A binder for this site on a DUF2442 domain-containing protein from Acidimicrobiales has to cover greasy side chains set among charged ones, many of them acidic. Burying the greasy patches is favorable, but any polar group that loses its water along the way needs a new partner. The binder here is a nanobody. Its structures and all effects on binding are computed, and none has been measured.

Target sequence: MDASRPPQAVEVQARQPFKLWIRFDDGVSGIVDLAEWSTRGVFTAWSDVSFFRTAHVRPYGAIAWGQDDALELDPTSMYMDLTGKSFEDLHPKPWPDLVS

Starting nanobody: QVQLVESGGGSVQAGGSLRLSCAASGNTDSIVMLGWFRQAPGKEREGVAALLVAIGLAYYADSVKGRFTVSLDNAKNTVYLQMNSLKPEDTALYYCAALLSKDYDDVLDESEYDYWGQGTQVTVSA

Here is the predicted structure of the unmutated complex.
């Protein structure tokens, strides 16, 4: 990953059961409520409050939980929703596509 | 009913990038999860990525973490898979899938998904 990468999460705070506050490296921040997903599949791990509180940011901006990063989620689409930016806005190409 | 149409497949050399698109139509407001799956020749179809539509968080298979990014353009009802640093092992037919059921266990398990596209071929040469 180099300097021409999408904005990355740089801070996360676990709040209230099943909420995260996330800040990106351009200063954008937002809150996401995870409660609806907490009863399903791998996300049932969030019901353990001590596990949920381990939320932290990986070097490339994924949100991870656990000492071994057992669960990871990518907030890129959340960032796009918060800002209205498109994928192309995040990954400008120096050359046009071969076929549009 | 939901219809899904993938596009953007093609051939690229290792280290290259491709962007796949999946246009959704029909009862799209009921979609809970959008997933990307792939099937290499001679192998079973495997989950690649899943997007929790309402909250914009994506879950990835270990084999693609850091290289693939999923995003959703709600205005176009189109989910994208940006594939960077492609490897020959990424060669496969890529499928978009939609899950409308609120009762699922594994976001990368194909049996959870209700609607499927026809697939788009990605070929990565050494």
């Amino acid at each position: 990953m180099d300097a021409s990468r999408p904005p990355q999460a740089v801070e996360v705070q676990a709040r209230q059961p099943f909420k995260l506050w996330i800040r990106f490296d351009d200063g954008v921040s937002g809150i996401v409520d995870l409660a609806e997903w907490s009863t399903r599949g791998v996300f049932t791990a969030w019901s353990d409050v001590s596990f949920f509180r381990t939320a932290h940011v990986r070097p490339y901006g994924a949100i991870a939980w656990g000492q071994d990063d057992a669960l990871e989620l990518d907030p890129t689409s959340m960032y796009m929703d918060l800002t209205g930016k498109s994928f192309e806005d995040l990954h400008p190409k120096p050359w046009p596509d071969l076929v549009s | 009913q939901v219809q899904l149409v993938e596009s953007g497949g093609g051939s690229v050399q290792a280290g290259g990038s491709l962007r796949l698109s999946c246009a959704a139509s029909g009862n799209t407001d009921s979609i809970v999860m959008l997933g990307w799956f792939r099937q290499a020749p001679g192998k079973e179809r495997e989950g690649v990525a899943a997007l929790l539509v309402a909250i914009g968080l994506a879950y990835y298979a270990d084999s693609v973490k850091g290289r693939f990014t999923v995003s959703l353009d709600n205005a176009k009802n189109t989910v994208y898979l940006q594939m960077n640093s492609l490897k020959p092992e990424d060669t496969a037919l890529y499928y978009c899938a939609a899950l409308l059921s609120k009762d699922y266990d594994d976001v990368l398990d194909e049996s959870e998904y209700d609607y499927w596209g026809q697939g788009t071929q990605v070929t990565v040469s050494a």

Residues are numbered sequentially along each chain, without an antibody numbering scheme. Target residues are labelled as such, and all others belong to the nanobody. At the start, CDR2 lies against target W37 and the strand and helix from L71 to M78, CDR3 reaches the target loop at R40 and G41, and framework residues extend the contact to target F87 and E88. Each mutant is built from and compared with the working design, the best one so far.

## Positions 55, 59 and 105

What does I55->L + Y59->Q + D105->N do to the starting design?

The modelled interaction gets weaker. In CDR2, L55 keeps isoleucine's contacts with target V32 and W37, but Q59 only grazes target L71 and L73, where the tyrosine ring rested. In CDR3, N105 loses the backbone hydrogen bond to target G41. Either loss could contribute, and the starting design stays.

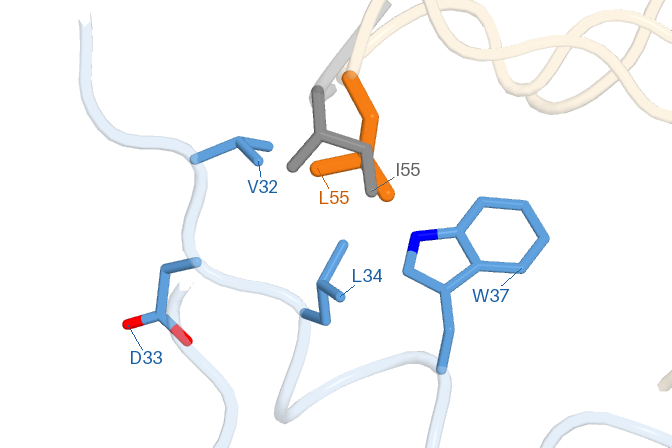
I55->L near target V32, L34 and W37, with the old side chain in gray, the new one in orange and target residues in blue. Each close-up shows one of several predicted models, with close polar atoms joined by dashes; the description keeps to bonds found in a majority of the models.

## Positions 55, 56 and 104

How does I55->T + G56->Q + Y104->N fare?

It is predicted to stabilize the complex and becomes the working design. Q56 keeps glycine's backbone hydrogen bond with target M78, and its side chain lies along target S77, M78 and D81, hydrogen bonding to the serine. T55 stays on target V32 and trades W37 for L34, while N104 gives up tyrosine's contact with target R40. The added contact along the helix is a plausible source of the gain, though no substitution is tested alone.

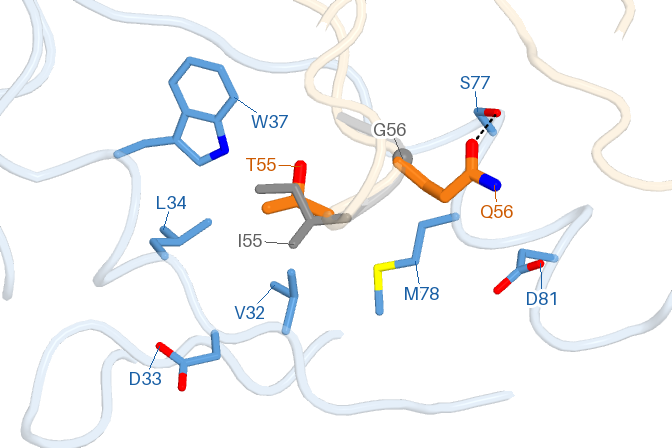
G56->Q and I55->T with target V32, L34, W37, S77, M78 and D81.

## Positions 58, 102 and 105

What follows from A58->H + K102->Q + D105->Q?

Affinity is expected to fall sharply, and the mutant cannot be placed reliably on the target. In the working design, A58 pairs backbone to backbone with target D74, and K102 in CDR3 forms a salt bridge with target E36. Histidine may crowd the former, and neutral glutamine cannot supply the latter. D105 had little contact to lose.

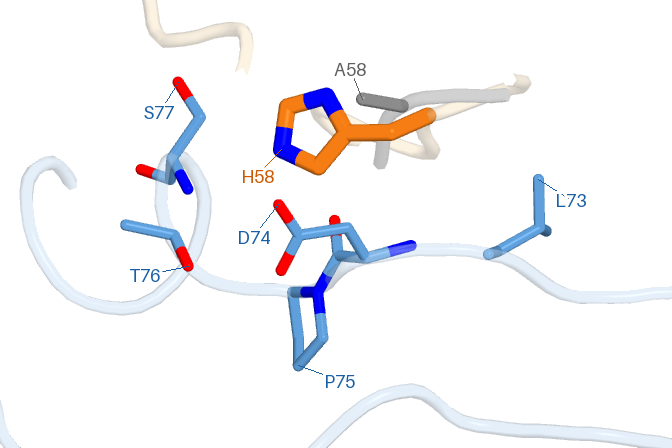
A58->H laid onto the earlier design's pose, beside target L73 through S77.

## Positions 51, 59 and 102

Where does L51->P + Y59->H + K102->E lead?

It is predicted to destabilize the complex greatly, leaving no trustworthy binding arrangement. L51 only brushes target S77, but proline could distort the backbone leading into CDR2. Histidine offers target L71 and L73 a more polar ring, and glutamate reverses the charge facing target E36. These effects cannot be separated here.

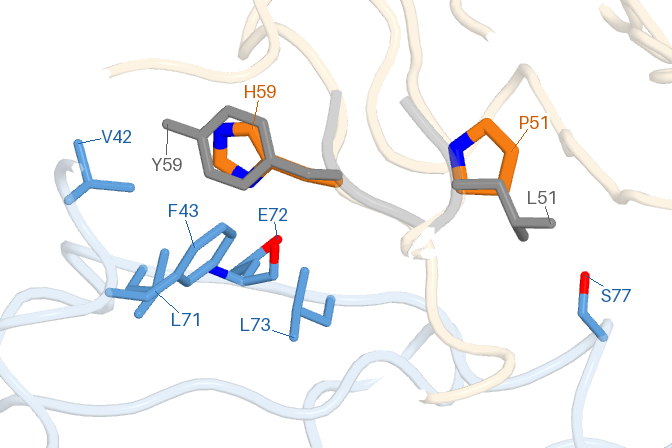
Y59->H and L51->P with target V42, F43, L71, L73 and S77.

## Branching in CDR2

What happens with T55->I + L57->I?

The modelled interaction gets much weaker. I55 returns from target L34 to W37. I57 holds target V32 and L73 but loses P75 and M78, perhaps because isoleucine branches closer to the backbone than leucine. The framework contacts also shift: those with target M80 and F87 are lost, and K76 replaces R19 as the partner of target E88, which now has the like-charged D73 nearby.

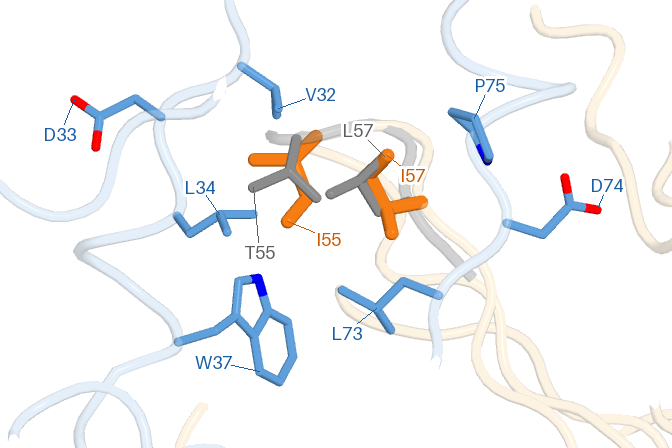
L57->I and T55->I among target V32, L34, W37, L73 and P75.

## Aspartate at 102

What is the effect of K102->D alone?

It is predicted to diminish binding severely, and no dependable pose emerges. Besides pairing with target E36, the lysine lies against target R40 and hydrogen bonds to it through the backbone. Aspartate probably lacks the reach for that side-chain contact and brings a negative charge near E36.

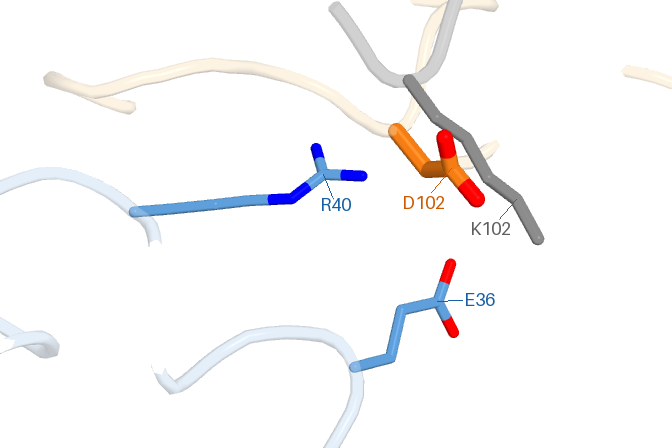
K102->D laid onto the earlier design's pose, near target E36 and R40.

## Glutamate at 102

And with the longer acid, K102->E?

This too is expected to reduce affinity greatly, again without a reliable pose. Extra length makes no evident difference, which suggests that charge is the problem, even with the positive target R40 nearby. This substitution could by itself account for the result of the earlier mutant containing it.

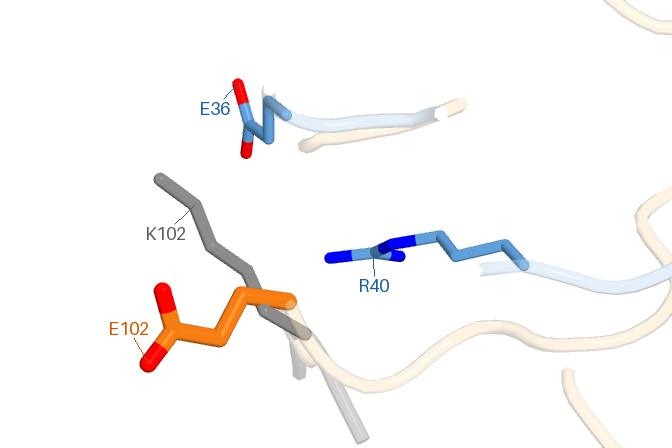
K102->E laid onto the earlier design's pose, near target E36 and R40.

## Aspartate at 55

How does the complex respond to T55->D?

The predicted destabilization is large, and the mutant's placement is uncertain. Threonine sits against target V32 and L34. Aspartate is similar in size, but would probably have to shed water beside these hydrocarbon side chains with nothing to balance its charge.

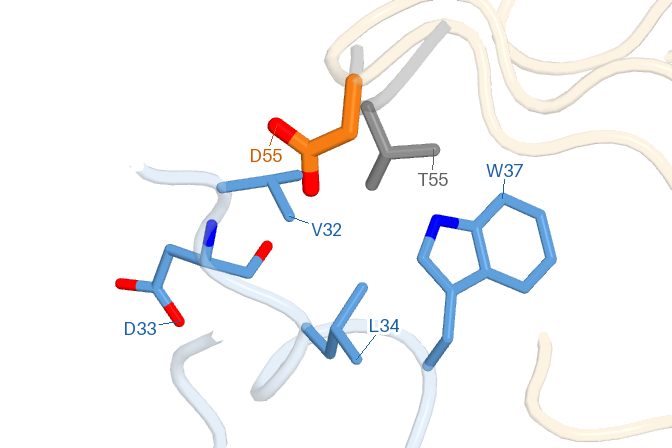
T55->D laid onto the earlier design's pose, by target V32, D33, L34 and W37.

## Serine at 105

What does D105->S bring to CDR3?

It is predicted to boost binding and is carried forward. D105 has only a glancing contact with target G41 in the working design, whereas S105 restores the backbone hydrogen bond seen at the start. A54 and T55 also settle against target W37. A small, uncharged side chain may let the loop sit more comfortably.

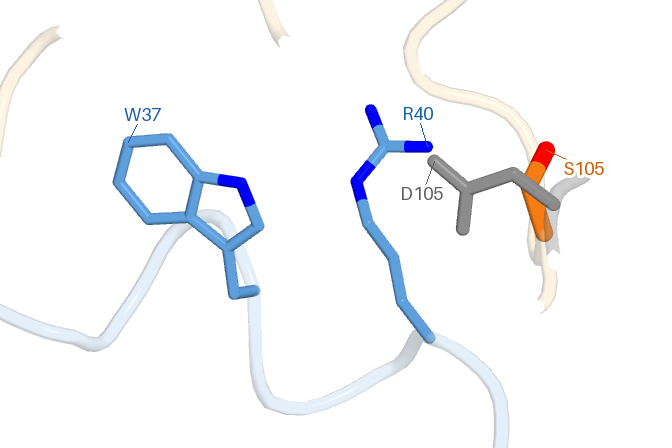
D105->S with target W37 and R40.

## Positions 32 and 56

What comes of V32->K + Q56->H in the nanobody?

The modelled interaction gets stronger, making this the working design. K32 in CDR1 keeps valine's contact with target W37 and adds a salt bridge to target E36, a sensible use of lysine's hydrocarbon stem and charged tip. H56 retains glutamine's contacts and adds a hydrogen bond to the backbone of target S77. Either substitution could supply the gain, which comes even though A54 and T55 leave target W37.

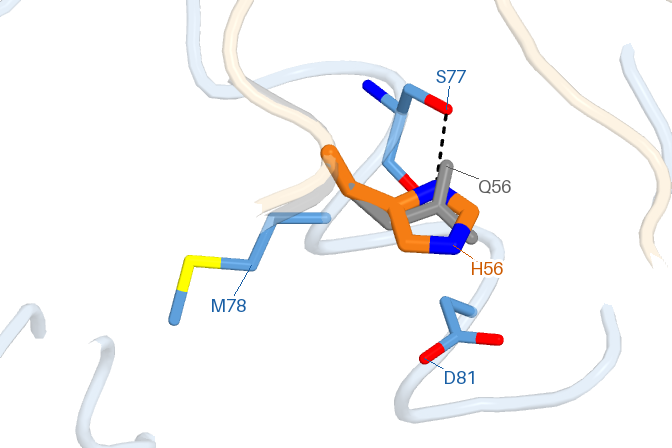
Q56->H against target S77, M78 and D81.

## Positions 57, 59 and 102

How does L57->S + Y59->N + K102->Y turn out?

A large drop in affinity is expected, with no convincing pose. Small polar side chains replace those covering target V32, L71, L73, P75 and M78, probably leaving that greasy surface poorly filled. Tyrosine also removes the charge of K102, whose steady contact by now is a backbone hydrogen bond to target R40.

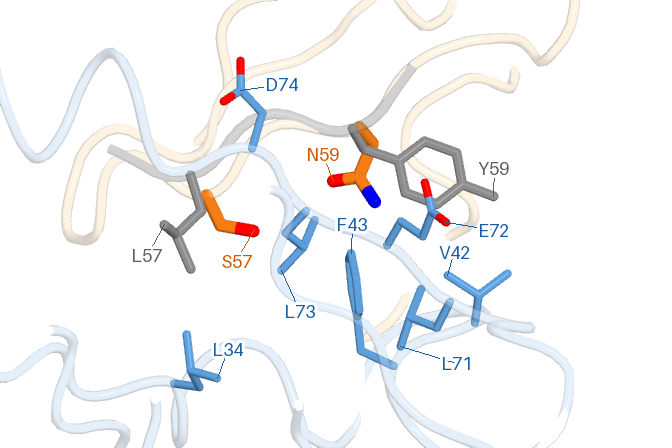
L57->S and Y59->N laid onto the earlier design's pose, near target L34, F43, L71 and L73.

## Positions 32, 56 and 104

What does K32->R + H56->W + N104->L do?

It is predicted to diminish binding greatly. R32 keeps the salt bridge to target E36, and L104, like asparagine, hardly engages the target. W56 still lies along the helix but loses the hydrogen bonds to target S77, while L57 slips off target M78. The bulky tryptophan is the likeliest cause, though it is not isolated.

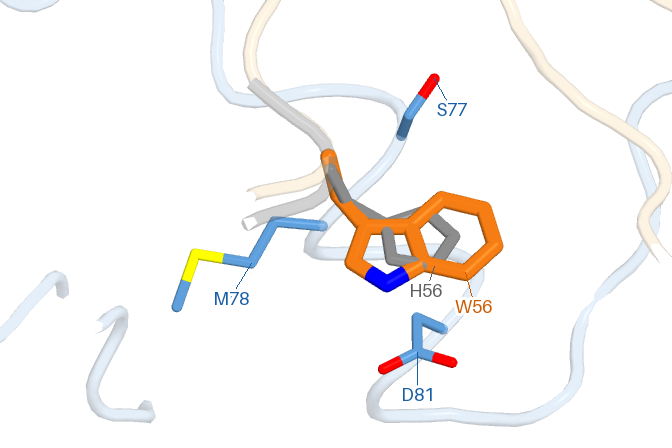
H56->W against target S77, M78 and D81.

## Leucine at 59

What changes with Y59->L?

Predicted affinity stays about the same, and tyrosine is kept. Leucine holds target L73 and exchanges L71 for F43, while S105 loses its backbone bond with target G41. Hydrophobic contact here apparently does not require an aromatic ring.

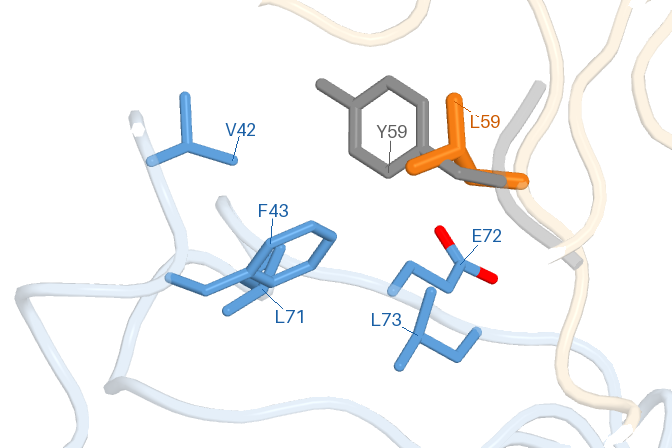
Y59->L among target V42, F43, L71 and L73.

## Positions 55 and 105

What if T55->I + S105->D puts back two starting residues?

The combination is predicted to destabilize the complex. I55 again trades target L34 for W37, and D105 loses the backbone bond with target G41. The contacts of K32 with target W37, K65 with target E72 and V107 with target F43 also go. This fits the earlier gain from serine and leaves isoleucine's share unresolved.

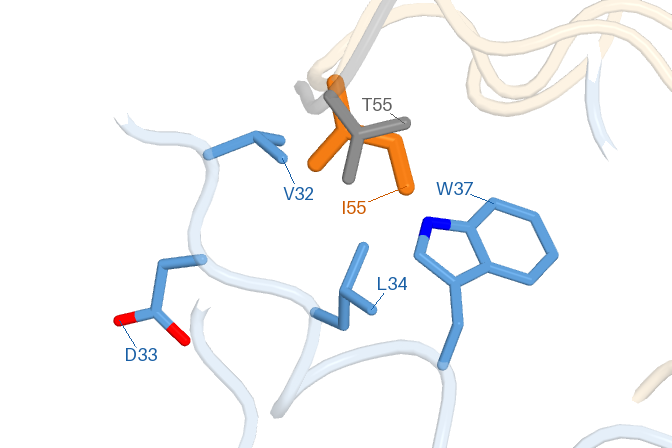
T55->I beside target V32, L34 and W37.

## Positions 32 and 58

What is the result of K32->F + A58->K?

The modelled interaction gets far weaker, and the pose is unreliable. Phenylalanine cannot form the salt bridge with target E36. Lysine at 58 might seem a match for target D74, but alanine binds that residue through the backbone, where a long side chain may not fit.

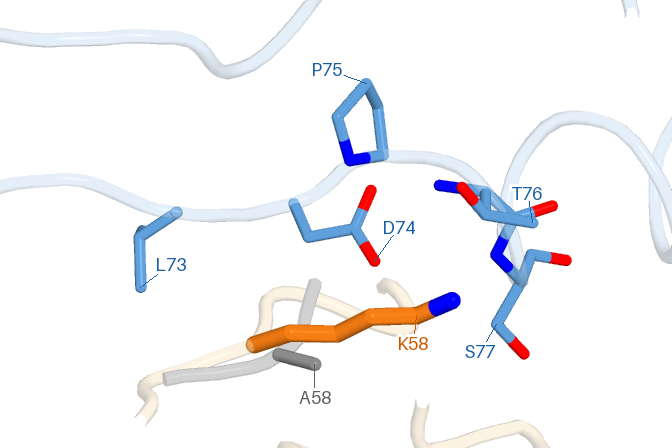
A58->K laid onto the earlier design's pose, beside target L73 through S77.

## Alanine at 57

What does L57->A reveal?

It is expected to reduce affinity sharply. Leucine spans target V32, L73, P75 and M78, whereas alanine only skims L73 and M78. H56 also loses hydrogen bonds to target S77 and M78, and Y59 leaves target L73. Leucine therefore appears both to fill a hydrophobic pocket and to hold its neighbors in place.

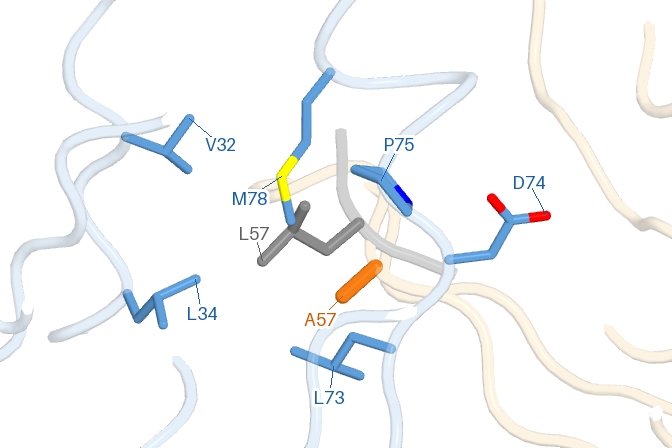
L57->A among target V32, L34, L73, P75 and M78.

## Valine at 55

How does T55->V compare?

Predicted binding is essentially unchanged, so threonine stays. Valine has a similar shape, keeps target V32 and L34, and adds W37. Meanwhile K32 leaves target W37, L57 leaves target V32, and H56 loses its bond to the backbone of target S77. The threonine hydroxyl seems dispensable.

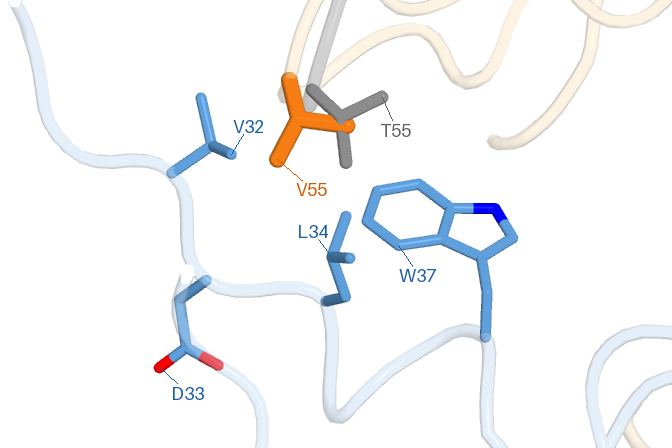
T55->V beside target V32, L34 and W37.

## What this target asks of a binder

The best design carries V32->K + I55->T + G56->H + Y104->N + D105->S, and its modelled interaction is much stronger than that of the start, with a confidently predicted interface.

Final nanobody: QVQLVESGGGSVQAGGSLRLSCAASGNTDSIKMLGWFRQAPGKEREGVAALLVATHLAYYADSVKGRFTVSLDNAKNTVYLQMNSLKPEDTALYYCAALLSKDNSDVLDESEYDYWGQGTQVTVSA

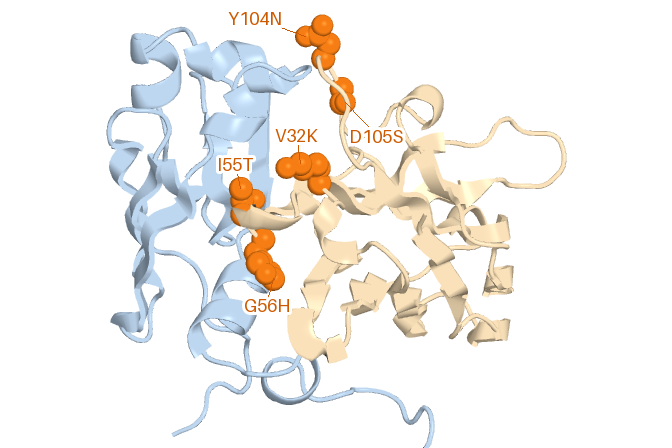
The whole final complex, with the target in pale blue, the nanobody in pale orange and side chains that differ from the start as orange spheres.

The predictions favor an interface centered on CDR2, with leucine at 57 filling the pocket formed by target V32, L73, P75 and M78. Position 55 suits a small, uncharged, branched residue such as threonine or valine, and 59 suits a hydrophobic one such as tyrosine or leucine. Histidine or glutamine at 56, able to hydrogen bond with target S77, and alanine at 58 are also favored, though only from combined substitutions.

Around this center, the predictions favor lysine at 102 and serine at 105 by the target's R40 and G41 loop and, less certainly, lysine at 32 facing target E36. The framework contacts of R19, Y60 and K65 with target E88, D74 and E72 are present in the best design but were never tested directly.

The clearest things to avoid are aspartate at 55, either acid at 102 and shrinking the side chain at 57. Bulky residues at 56 or 58, isoleucine at 57 and more polar replacements at 59 appear only in mutants with weaker predicted binding, but always alongside other substitutions.